Interviewer: The target is small ribosomal subunit protein bS20 from Oribacterium: MEERVLIMANIKSAKKRIQVAAQRNERNKAIRSEVKTYMKKVFTAVEAGDKATAETMLVKAQKKIAMARSKGIYKANNASRKISQIYTAVNKMQ

The starting nanobody, numbered sequentially along its chain, is: QVQLQESGGGLVQPGGSLRLSCAASGFTFSKAGMSWVRQAPGEGREWVSGIQAIGGFTDYADSVKGRFTIARDNVKNTLYLLMDSLKSDDTAVYYCAKDKGPLDGEEESDYDSWGQGTQVTVSS

Predicted starting complex, target first:
Amino acid sequence: MEERVLIMANIKSAKKRIQVAAQRNERNKAIRSEVKTYMKKVFTAVEAGDKATAETMLVKAQKKIAMARSKGIYKANNASRKISQIYTAVNKMQ
Amino acid sequence: QVQLQESGGGLVQPGGSLRLSCAASGFTFSKAGMSWVRQAPGEGREWVSGIQAIGGFTDYADSVKGRFTIARDNVKNTLYLLMDSLKSDDTAVYYCAKDKGPLDGEEESDYDSWGQGTQVTVSS
């Protein structure tokens, strides 16, 4: 009786861990995609010469990158490189 | 039809140099971010380097910084990886990968196209 209950509990726990991992993977993909979207908005504004939009999107992209790093989606040096890339692009605007 | 074709791999002694090329066709090369990704025997794929379409910004994995140089030629539609000071740990199949957009992606989900790979072997 007790061993049957433990076996059934282990099966349910394993299914839950698989479901949680899948949900985390989908959330992480969405966060990475959002970071890329905001970074693209920065670069698009830079290409268009729209400094006001580029500076506004720079702040938003930096926030999204920092949030992704705090959630463990980006390692610290990856996040720093992305931030450096968008700042460099905006700073080259005259 | 996107096509990526790597070349320039081979056998080289430690400390040697190689230049990899990736000929691209079937898309506007100048608008796509591009990356080099490698896979050692029995290992997962490891991002090596990337180059953005915008501004020519480049980035490198820590393991290759200072030794590898990524470059692109938008006239010839060709991506390059200049590898200097090669080590046995650099032995892998090297793949050219196209990002879905103008940025250099670091994850496999960032890419929509891959080449077939070119073997680099560094042996003492």
């Amino acid at each position: 009786m007790e061993e049957r209950v433990l076996i059934m509990a282990n099966i349910k726990s394993a299914k839950k861990r698989i479901q949680v991992a899948a949900q985390r993977n989908e959330r992480n993909k969405a966060i990475r995609s959002e970071v890329k979207t905001y970074m693209k908005k920065v670069f698009t504004a830079v290409e268009a010469g729209d400094k006001a939009t580029a500076e506004t999107m720079l702040v938003k992209a930096q926030k999204k990158i920092a949030m992704a790093r705090s959630k463990g989606i980006y390692k610290a040096n990856n996040a720093s490189r992305k931030i450096s890339q968008i700042y460099t692009a905006v700073n080259k605007m005259q | 039809q996107v096509q990526l074709q790597e070349s320039g791999g081979g056998l080289v002694q430690p400390g040697g140099s190689l230049r990899l090329s990736c000929a691209a066709s079937g898309f506007t090369f100048s608008k796509a971010g591009m990356s080099w990704v490698r896979q050692a025997p029995g290992e997962g794929r490891e991002w090596v380097s990337g180059i953005q379409a915008i501004g020519g910004f480049t980035d490198y994995a820590d393991s290759v910084k200072g030794r590898f140089t990524i470059a692109r030629d938008n006239v010839k539609n060709t991506l390059y990886l200049l590898m200097d000071s090669l080590k046995s740990d650099d032995t892998a199949v090297y793949y050219c990968a196209k990002d879905k957009g103008p940025l250099d992606g670091e994850e496999e989900s960032d890419y929509d196209s891959w080449g077939q790979g070119t073997q680099v072997t560094v042996s003492s």

Designer: All structures and outcomes here are computed predictions, untested by experiment.

Interviewer: In the binder's CDR2, Phe57 rests against target Phe43, Thr88 and Ala89, and Asp59 forms a salt bridge with target Arg81. Do Phe57→Tyr and Asp59→Phe leave affinity intact?

Designer: Predicted affinity actually increases, making this the baseline. Tyr57 keeps the Phe43 and Ala89 contacts, while Phe59 trades Arg81 for target Phe43 and Gln85. Binder Trp47 now meets Arg81, and binder Lys65 no longer sits near that like charge. Added packing and less repulsion may outweigh the lost bridge.

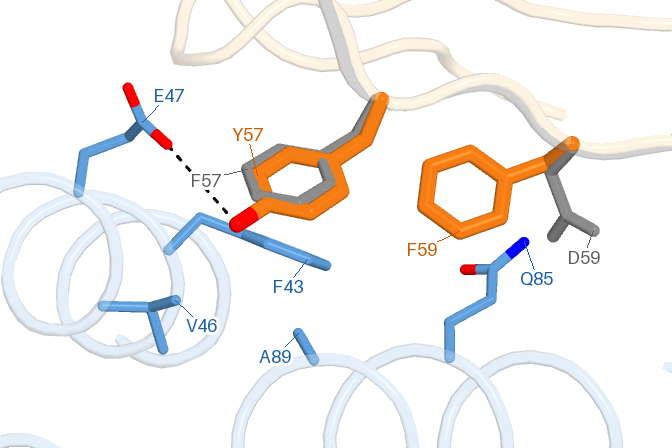
Phe57→Tyr and Asp59→Phe near target Phe43, Gln85 and Ala89, overlaid on the new pose, with old side chains gray, new ones orange and target residues blue. Throughout, dashed lines are the polar contacts of just the one model drawn; the text follows the consensus of the predictions, so the two can differ.

Interviewer: In CDR3, Asp99 pairs with target Lys36, and Leu103 lies against target Lys36, Met39 and Lys40. Up, down or flat: binding after Asp99→Glu and Leu103→Trp?

Designer: Far down in the prediction, with no reliable placement of the binder. Tryptophan may be too bulky, or glutamate too long for the charge pair.

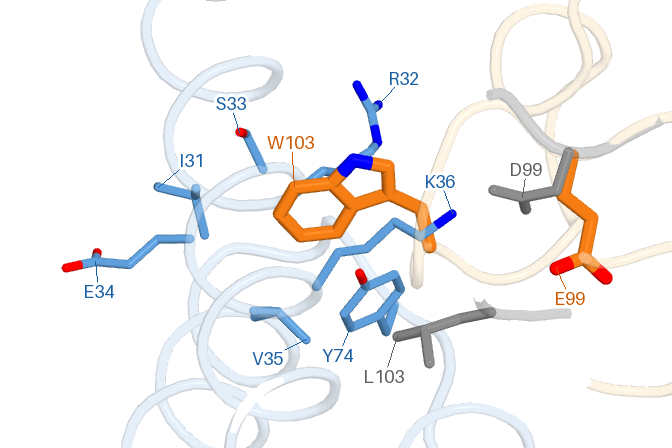
Asp99→Glu and Leu103→Trp overlaid on the baseline pose, near target Arg32 and Lys36.

Interviewer: CDR2's Ile54 contacts target Phe43 and Glu47, and CDR3's Pro102 contacts target Lys40. Is binding preserved with Ile54→Leu and Pro102→Asn?

Designer: No, predicted binding is greatly reduced, and the contacts are uncertain. Proline restricts the backbone, so losing it might loosen the loop, though leucine's different shape could also matter.

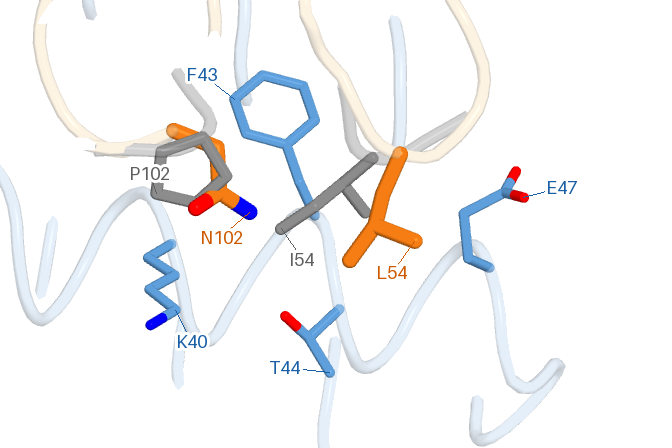
Ile54→Leu and Pro102→Asn on the baseline pose, beside target Lys40, Phe43 and Glu47.

Interviewer: CDR2's Gly55 grazes target Glu47, while Tyr57 leans on target Phe43 and Ala89. Does affinity survive Gly55→Gln and Tyr57→Met?

Designer: No, computed affinity drops sharply, and no clear binding arrangement emerges. The loop may need glycine's backbone freedom, or methionine may fit poorly.

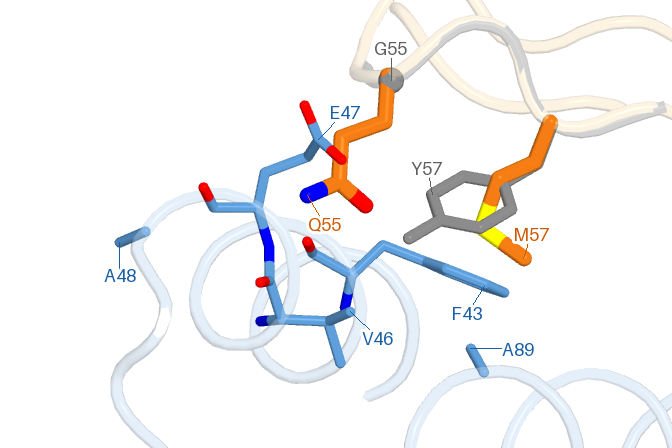
Gly55→Gln and Tyr57→Met on the baseline pose, near target Phe43, Glu47 and Ala89.

Interviewer: CDR3's Glu107 touches target Tyr74 and hydrogen-bonds to target Asn78. Is binding up, down or flat after Glu107→Asp with Gly55→Asp?

Designer: Steeply down, as modelled, with no dependable complex. The shorter acid may not reach Asn78, and an acid at 55 could repel target Glu47.

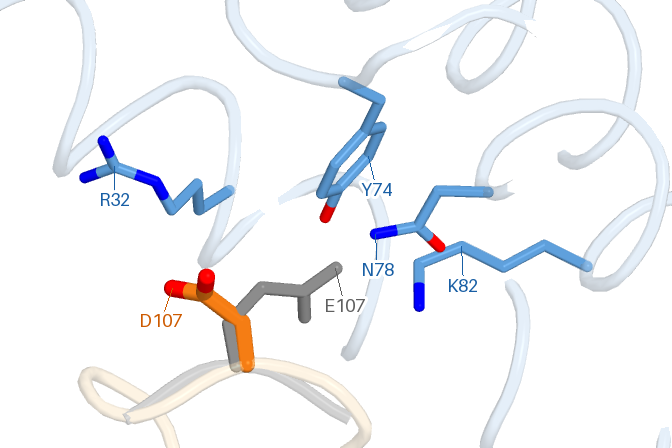
Glu107→Asp on the baseline pose, near target Tyr74 and Asn78.

Interviewer: In CDR3, Gly105 brushes target Lys36, and Asp110 forms a salt bridge with it. Is binding preserved with Gly105→Pro and Asp110→Glu?

Designer: No, it is predicted to be much weaker, and the binder's position is unresolved. Glutamate keeps the charge, so proline may be distorting the loop, but neither substitution is isolated.

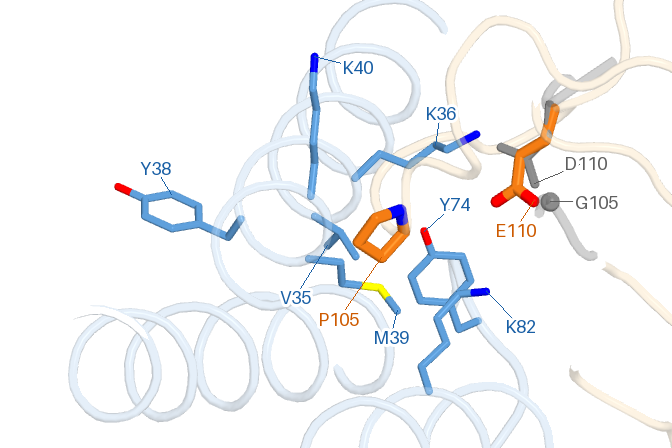
Gly105→Pro and Asp110→Glu on the baseline pose, near target Lys36, Met39 and Lys82.

Interviewer: CDR3's Glu106 pairs with target Arg81, while Glu107 meets target Tyr74 and Asn78. Do Glu106→Gln and Glu107→Leu leave affinity intact?

Designer: No, predicted affinity falls heavily, leaving no trustworthy pose. Removing both acids plausibly weakens attraction to this positively charged stretch of the target.

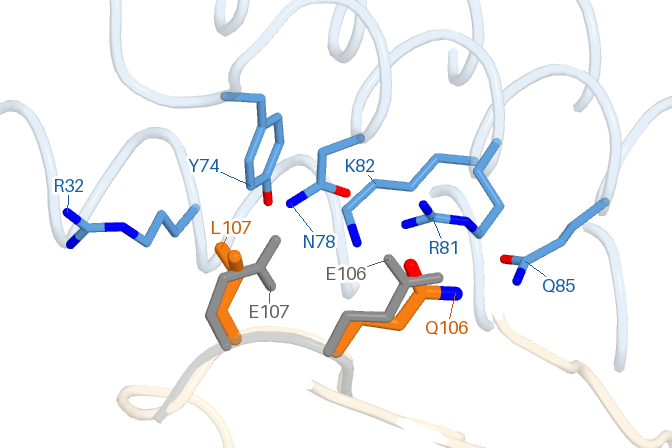
Glu106→Gln and Glu107→Leu on the baseline pose, near target Tyr74, Asn78 and Arg81.

Interviewer: Pro102→Gly changes the binder's contact with target Lys40, and Glu107→Val its contact with target Tyr74 and Asn78. Up, down or flat?

Designer: Predicted binding is far down, without a settled placement. Glycine could make CDR3 too flexible, and valine's side chain cannot hydrogen-bond.

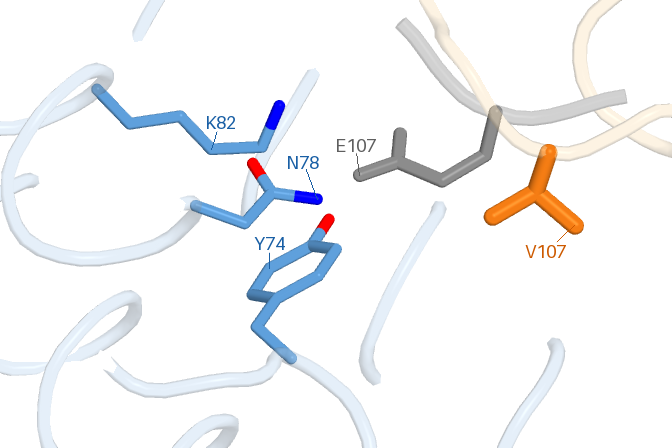
Glu107→Val on the baseline pose, beside target Tyr74, Asn78 and Lys82.

Interviewer: Binder Phe59 sits against target Phe43 and Gln85, and CDR3's Asp104 just reaches that glutamine. Is binding preserved with Phe59→Asp and Asp104→Ile?

Designer: Preserved and greatly improved in the prediction, so both carry forward. The restored Asp59 contacts target Arg81 and hydrogen-bonds to Gln85, while Ile104 only skims target Lys82 and Gln85. Binder Leu103 gains target Phe43 and binder Glu106 gains target Asn78, although binder Ile54 and Asp99 lose their respective links to target Glu47 and Lys36. Isoleucine's faint contacts explain little; perhaps it avoids the cost of partly burying an unpaired acid.

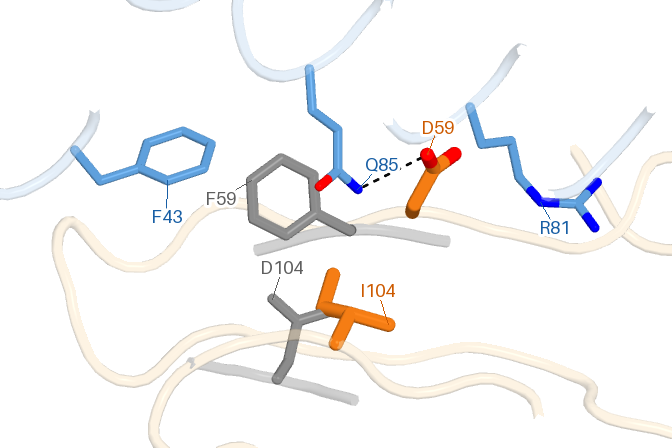
Phe59→Asp and Asp104→Ile near target Phe43, Arg81 and Gln85.

Interviewer: Binder Pro102 still touches target Lys40, and Leu103 now nestles among target Lys36, Met39 and Phe43. Does affinity hold with Pro102→Ala and Leu103→Phe?

Designer: No, modelled affinity drops sharply, and the binder shifts. Ala102 meets Phe43, Phe103 contacts target Met39, Phe43, Gln85 and Ile86, and binder Lys31 pairs with target Glu47. However, binder Tyr57 loses target Phe43 and Ala89, suggesting that the new contacts come at the expense of a better fit.

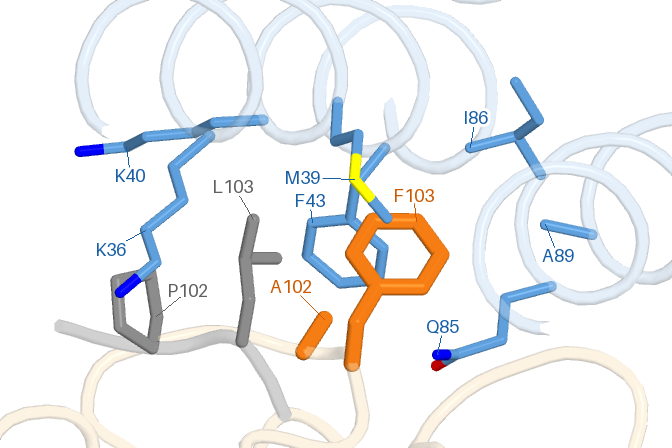
Pro102→Ala and Leu103→Phe among target Met39, Lys40, Phe43 and Ile86.

Interviewer: Binder Ile54 rests on target Phe43, and CDR3's Ser109 grazes target Arg32. Up, down or flat after Ile54→Leu and Ser109→Trp?

Designer: Down, by prediction. Trp109 lies against Arg32, but Leu54 contacts target Glu47 instead of Phe43, and binder Leu103 loses target Lys36. The added contact apparently cannot repay the lost packing.

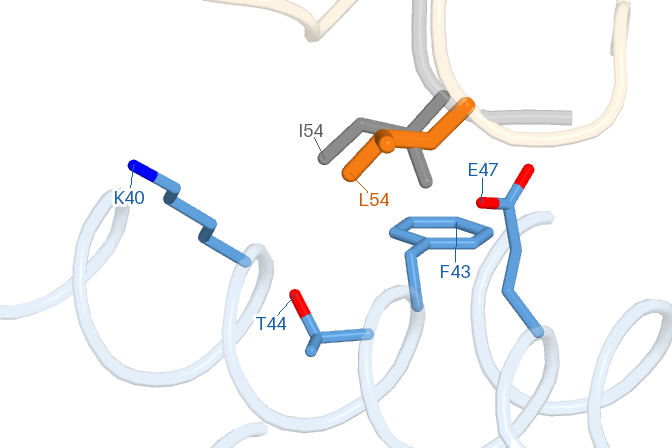
Ile54→Leu beside target Phe43 and Glu47.

Interviewer: Binder Leu103 sits by target Met39 and Phe43, and Glu106 engages target Asn78 and Arg81. Is binding preserved with Leu103→Val and Glu106→Arg?

Designer: No, expected binding is far weaker, with no convincing arrangement. Valine may be too short for the hydrophobic patch, and arginine probably repels Arg81.

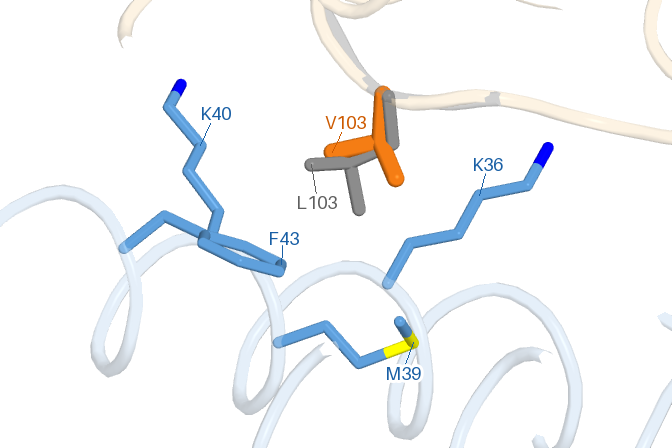
Leu103→Val on the baseline pose, near target Lys36, Met39 and Phe43.

Interviewer: Leu103→Gln alters that same leucine, and Gly55→Asp the glycine bordering target Glu47. Is affinity intact?

Designer: No, computed affinity falls a long way. Gln103 retains only target Phe43, and Asp55 brushes target Lys92. Binder Tyr57 moves to target Gln85 and Thr88, and binder Pro102 loses target Lys40. A polar amide probably suits the hydrophobic patch poorly, though Asp55 may contribute.

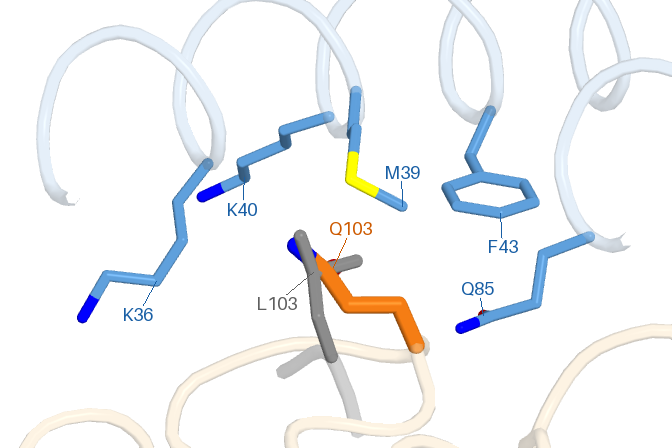
Leu103→Gln near target Lys36, Met39 and Phe43.

Interviewer: Binder Ile104 lightly touches target Lys82 and Gln85, and Asp110 pairs with target Lys36. Up, down or flat with Ile104→Thr and Asp110→Ile?

Designer: Well down: predicted binding is much weaker, and the pose is uncertain. Isoleucine cannot form the salt bridge, and added polarity at 104 may also cost something.

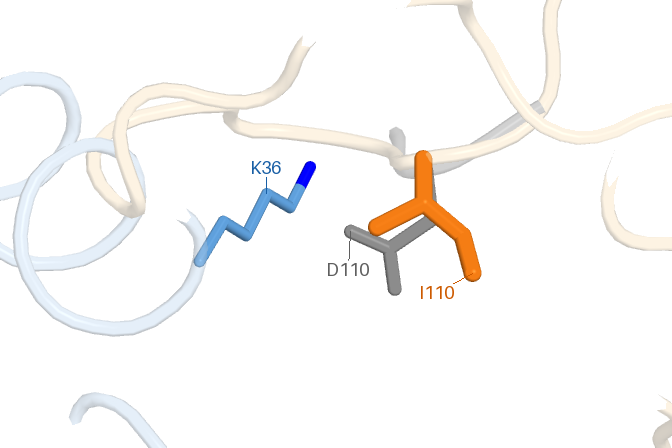
Asp110→Ile on the baseline pose, beside target Lys36.

Interviewer: Is binding preserved with Tyr57→Ser, where the binder meets target Phe43 and Ala89, and Ile104→Leu, where it skims target Lys82 and Gln85?

Designer: No, modelled binding is severely reduced, with no reliable contacts to interpret. Serine may be too small to cover Phe43, although leucine's effect cannot be separated.

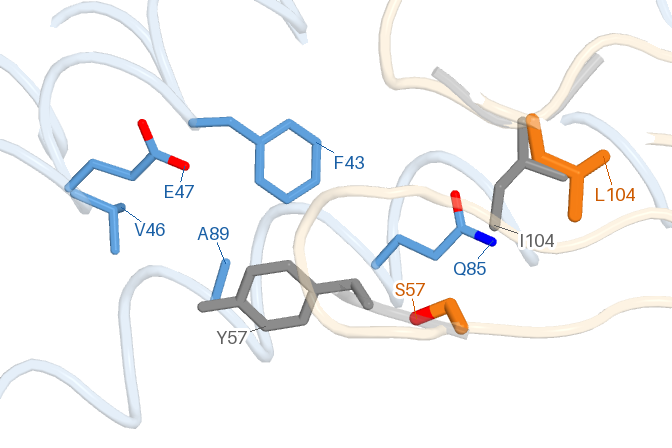
Tyr57→Ser and Ile104→Leu near target Phe43, Gln85 and Ala89.

Interviewer: CDR2's Gln52 hydrogen-bonds to target Gln85 and, like Tyr57, touches target Phe43. Do Gln52→Ala and Tyr57→Phe leave affinity intact?

Designer: No, predicted affinity plunges, and the complex is poorly defined. Phenylalanine fits at 57 in the starting design, so losing glutamine's reach seems the likelier cause.

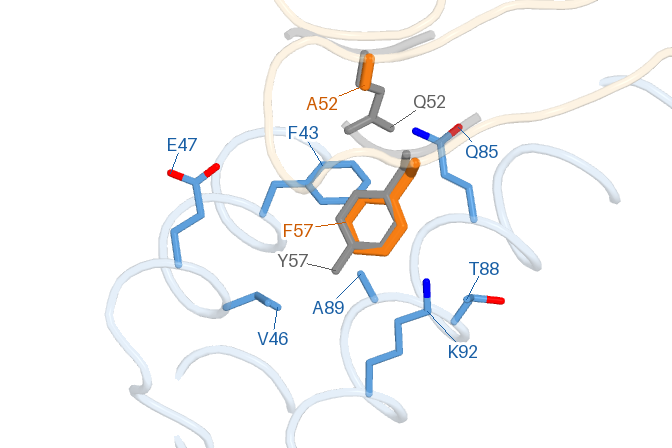
Gln52→Ala and Tyr57→Phe near target Phe43, Gln85 and Ala89.

Interviewer: Binder Gly55 borders target Glu47, and Asp110 bridges to target Lys36. Up, down or flat after Gly55→Lys and Asp110→Glu?

Designer: Down in the prediction. Lys55 lies against Glu47 without a salt bridge, and Glu110 keeps its bridge to Lys36. These contacts don't explain the decline; losing glycine might strain the backbone.

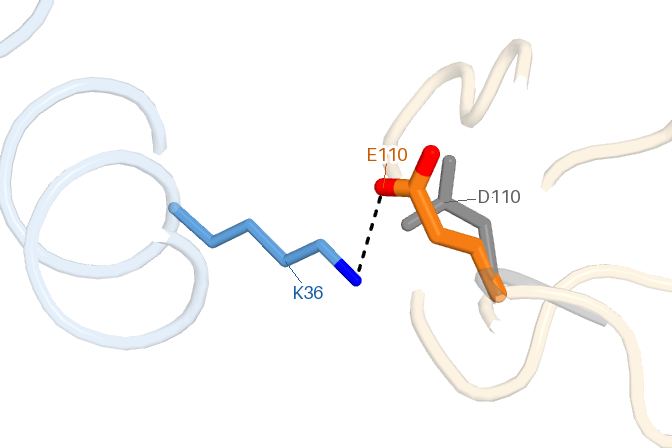
Asp110→Glu beside target Lys36.

Interviewer: Binder Gln52 engages target Phe43 and Gln85, while Glu107 now only grazes target Asn78. Is binding preserved with Gln52→Ile and Glu107→Asp?

Designer: No, computed binding is much poorer, with no clear placement. Branched, nonpolar isoleucine may fit badly beside Gln85, but Asp107 also appears in an earlier weak variant.

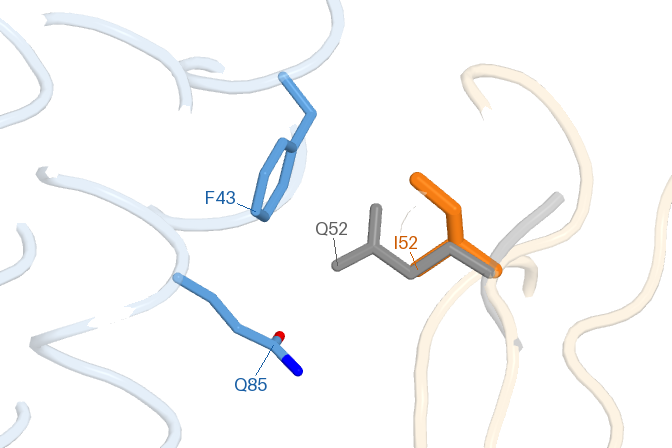
Gln52→Ile on the baseline pose, near target Phe43 and Gln85.

Interviewer: Binder Tyr57 contacts target Phe43 and Ala89, and Ser109 brushes target Arg32. Do Tyr57→Arg and Ser109→Thr leave affinity intact?

Designer: Predicted affinity actually rises, and this becomes the baseline. Arg57 gives up Ala89, keeps Phe43 and adds a salt bridge to target Glu47, while Thr109 hardly engages Arg32. Arginine's long stem and charged tip plausibly suit an aromatic ring beside an acid, though the substitutions are not tested separately.

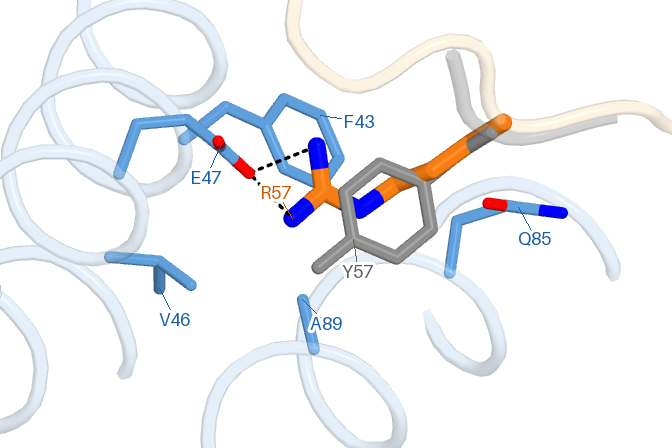
Tyr57→Arg near target Phe43, Glu47 and Ala89.

Interviewer: Which design is best overall?

Designer: That one, with far better predicted binding than the start. Its net substitutions are Phe57→Arg, Asp104→Ile and Ser109→Thr: QVQLQESGGGLVQPGGSLRLSCAASGFTFSKAGMSWVRQAPGEGREWVSGIQAIGGRTDYADSVKGRFTIARDNVKNTLYLLMDSLKSDDTAVYYCAKDKGPLIGEEETDYDSWGQGTQVTVSS

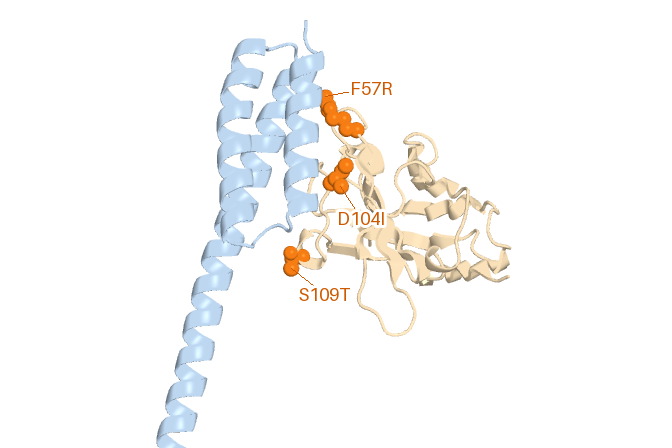
The whole final complex, with the target pale blue, the binder pale orange and side chains that differ from the start as orange spheres.

Interviewer: What does this target want from a binder?

Designer: The predictions favor snug packing on its helices, surrounded by complementary charges. Binder Gln52, Ile54, Arg57 and Leu103 gather around target Phe43, with the leucine also reaching target Met39 and neighboring Pro102 resting on target Lys40. Acids suit the basic surroundings: binder Asp59, Asp62 and Glu106 join Trp47 around target Arg81, and binder Asp110 pairs with target Lys36. Near target Glu47, a long positive side chain at binder position 57 is favored, and the best variants carry isoleucine at 104.

They disfavor variants that resize Leu103 or make it polar, replace Gln52, Ile54, Gly55 or Pro102, put proline at 105, or alter the binder's acids at 106, 107 and 110. Because substitutions come in pairs, each single-position preference remains an inference.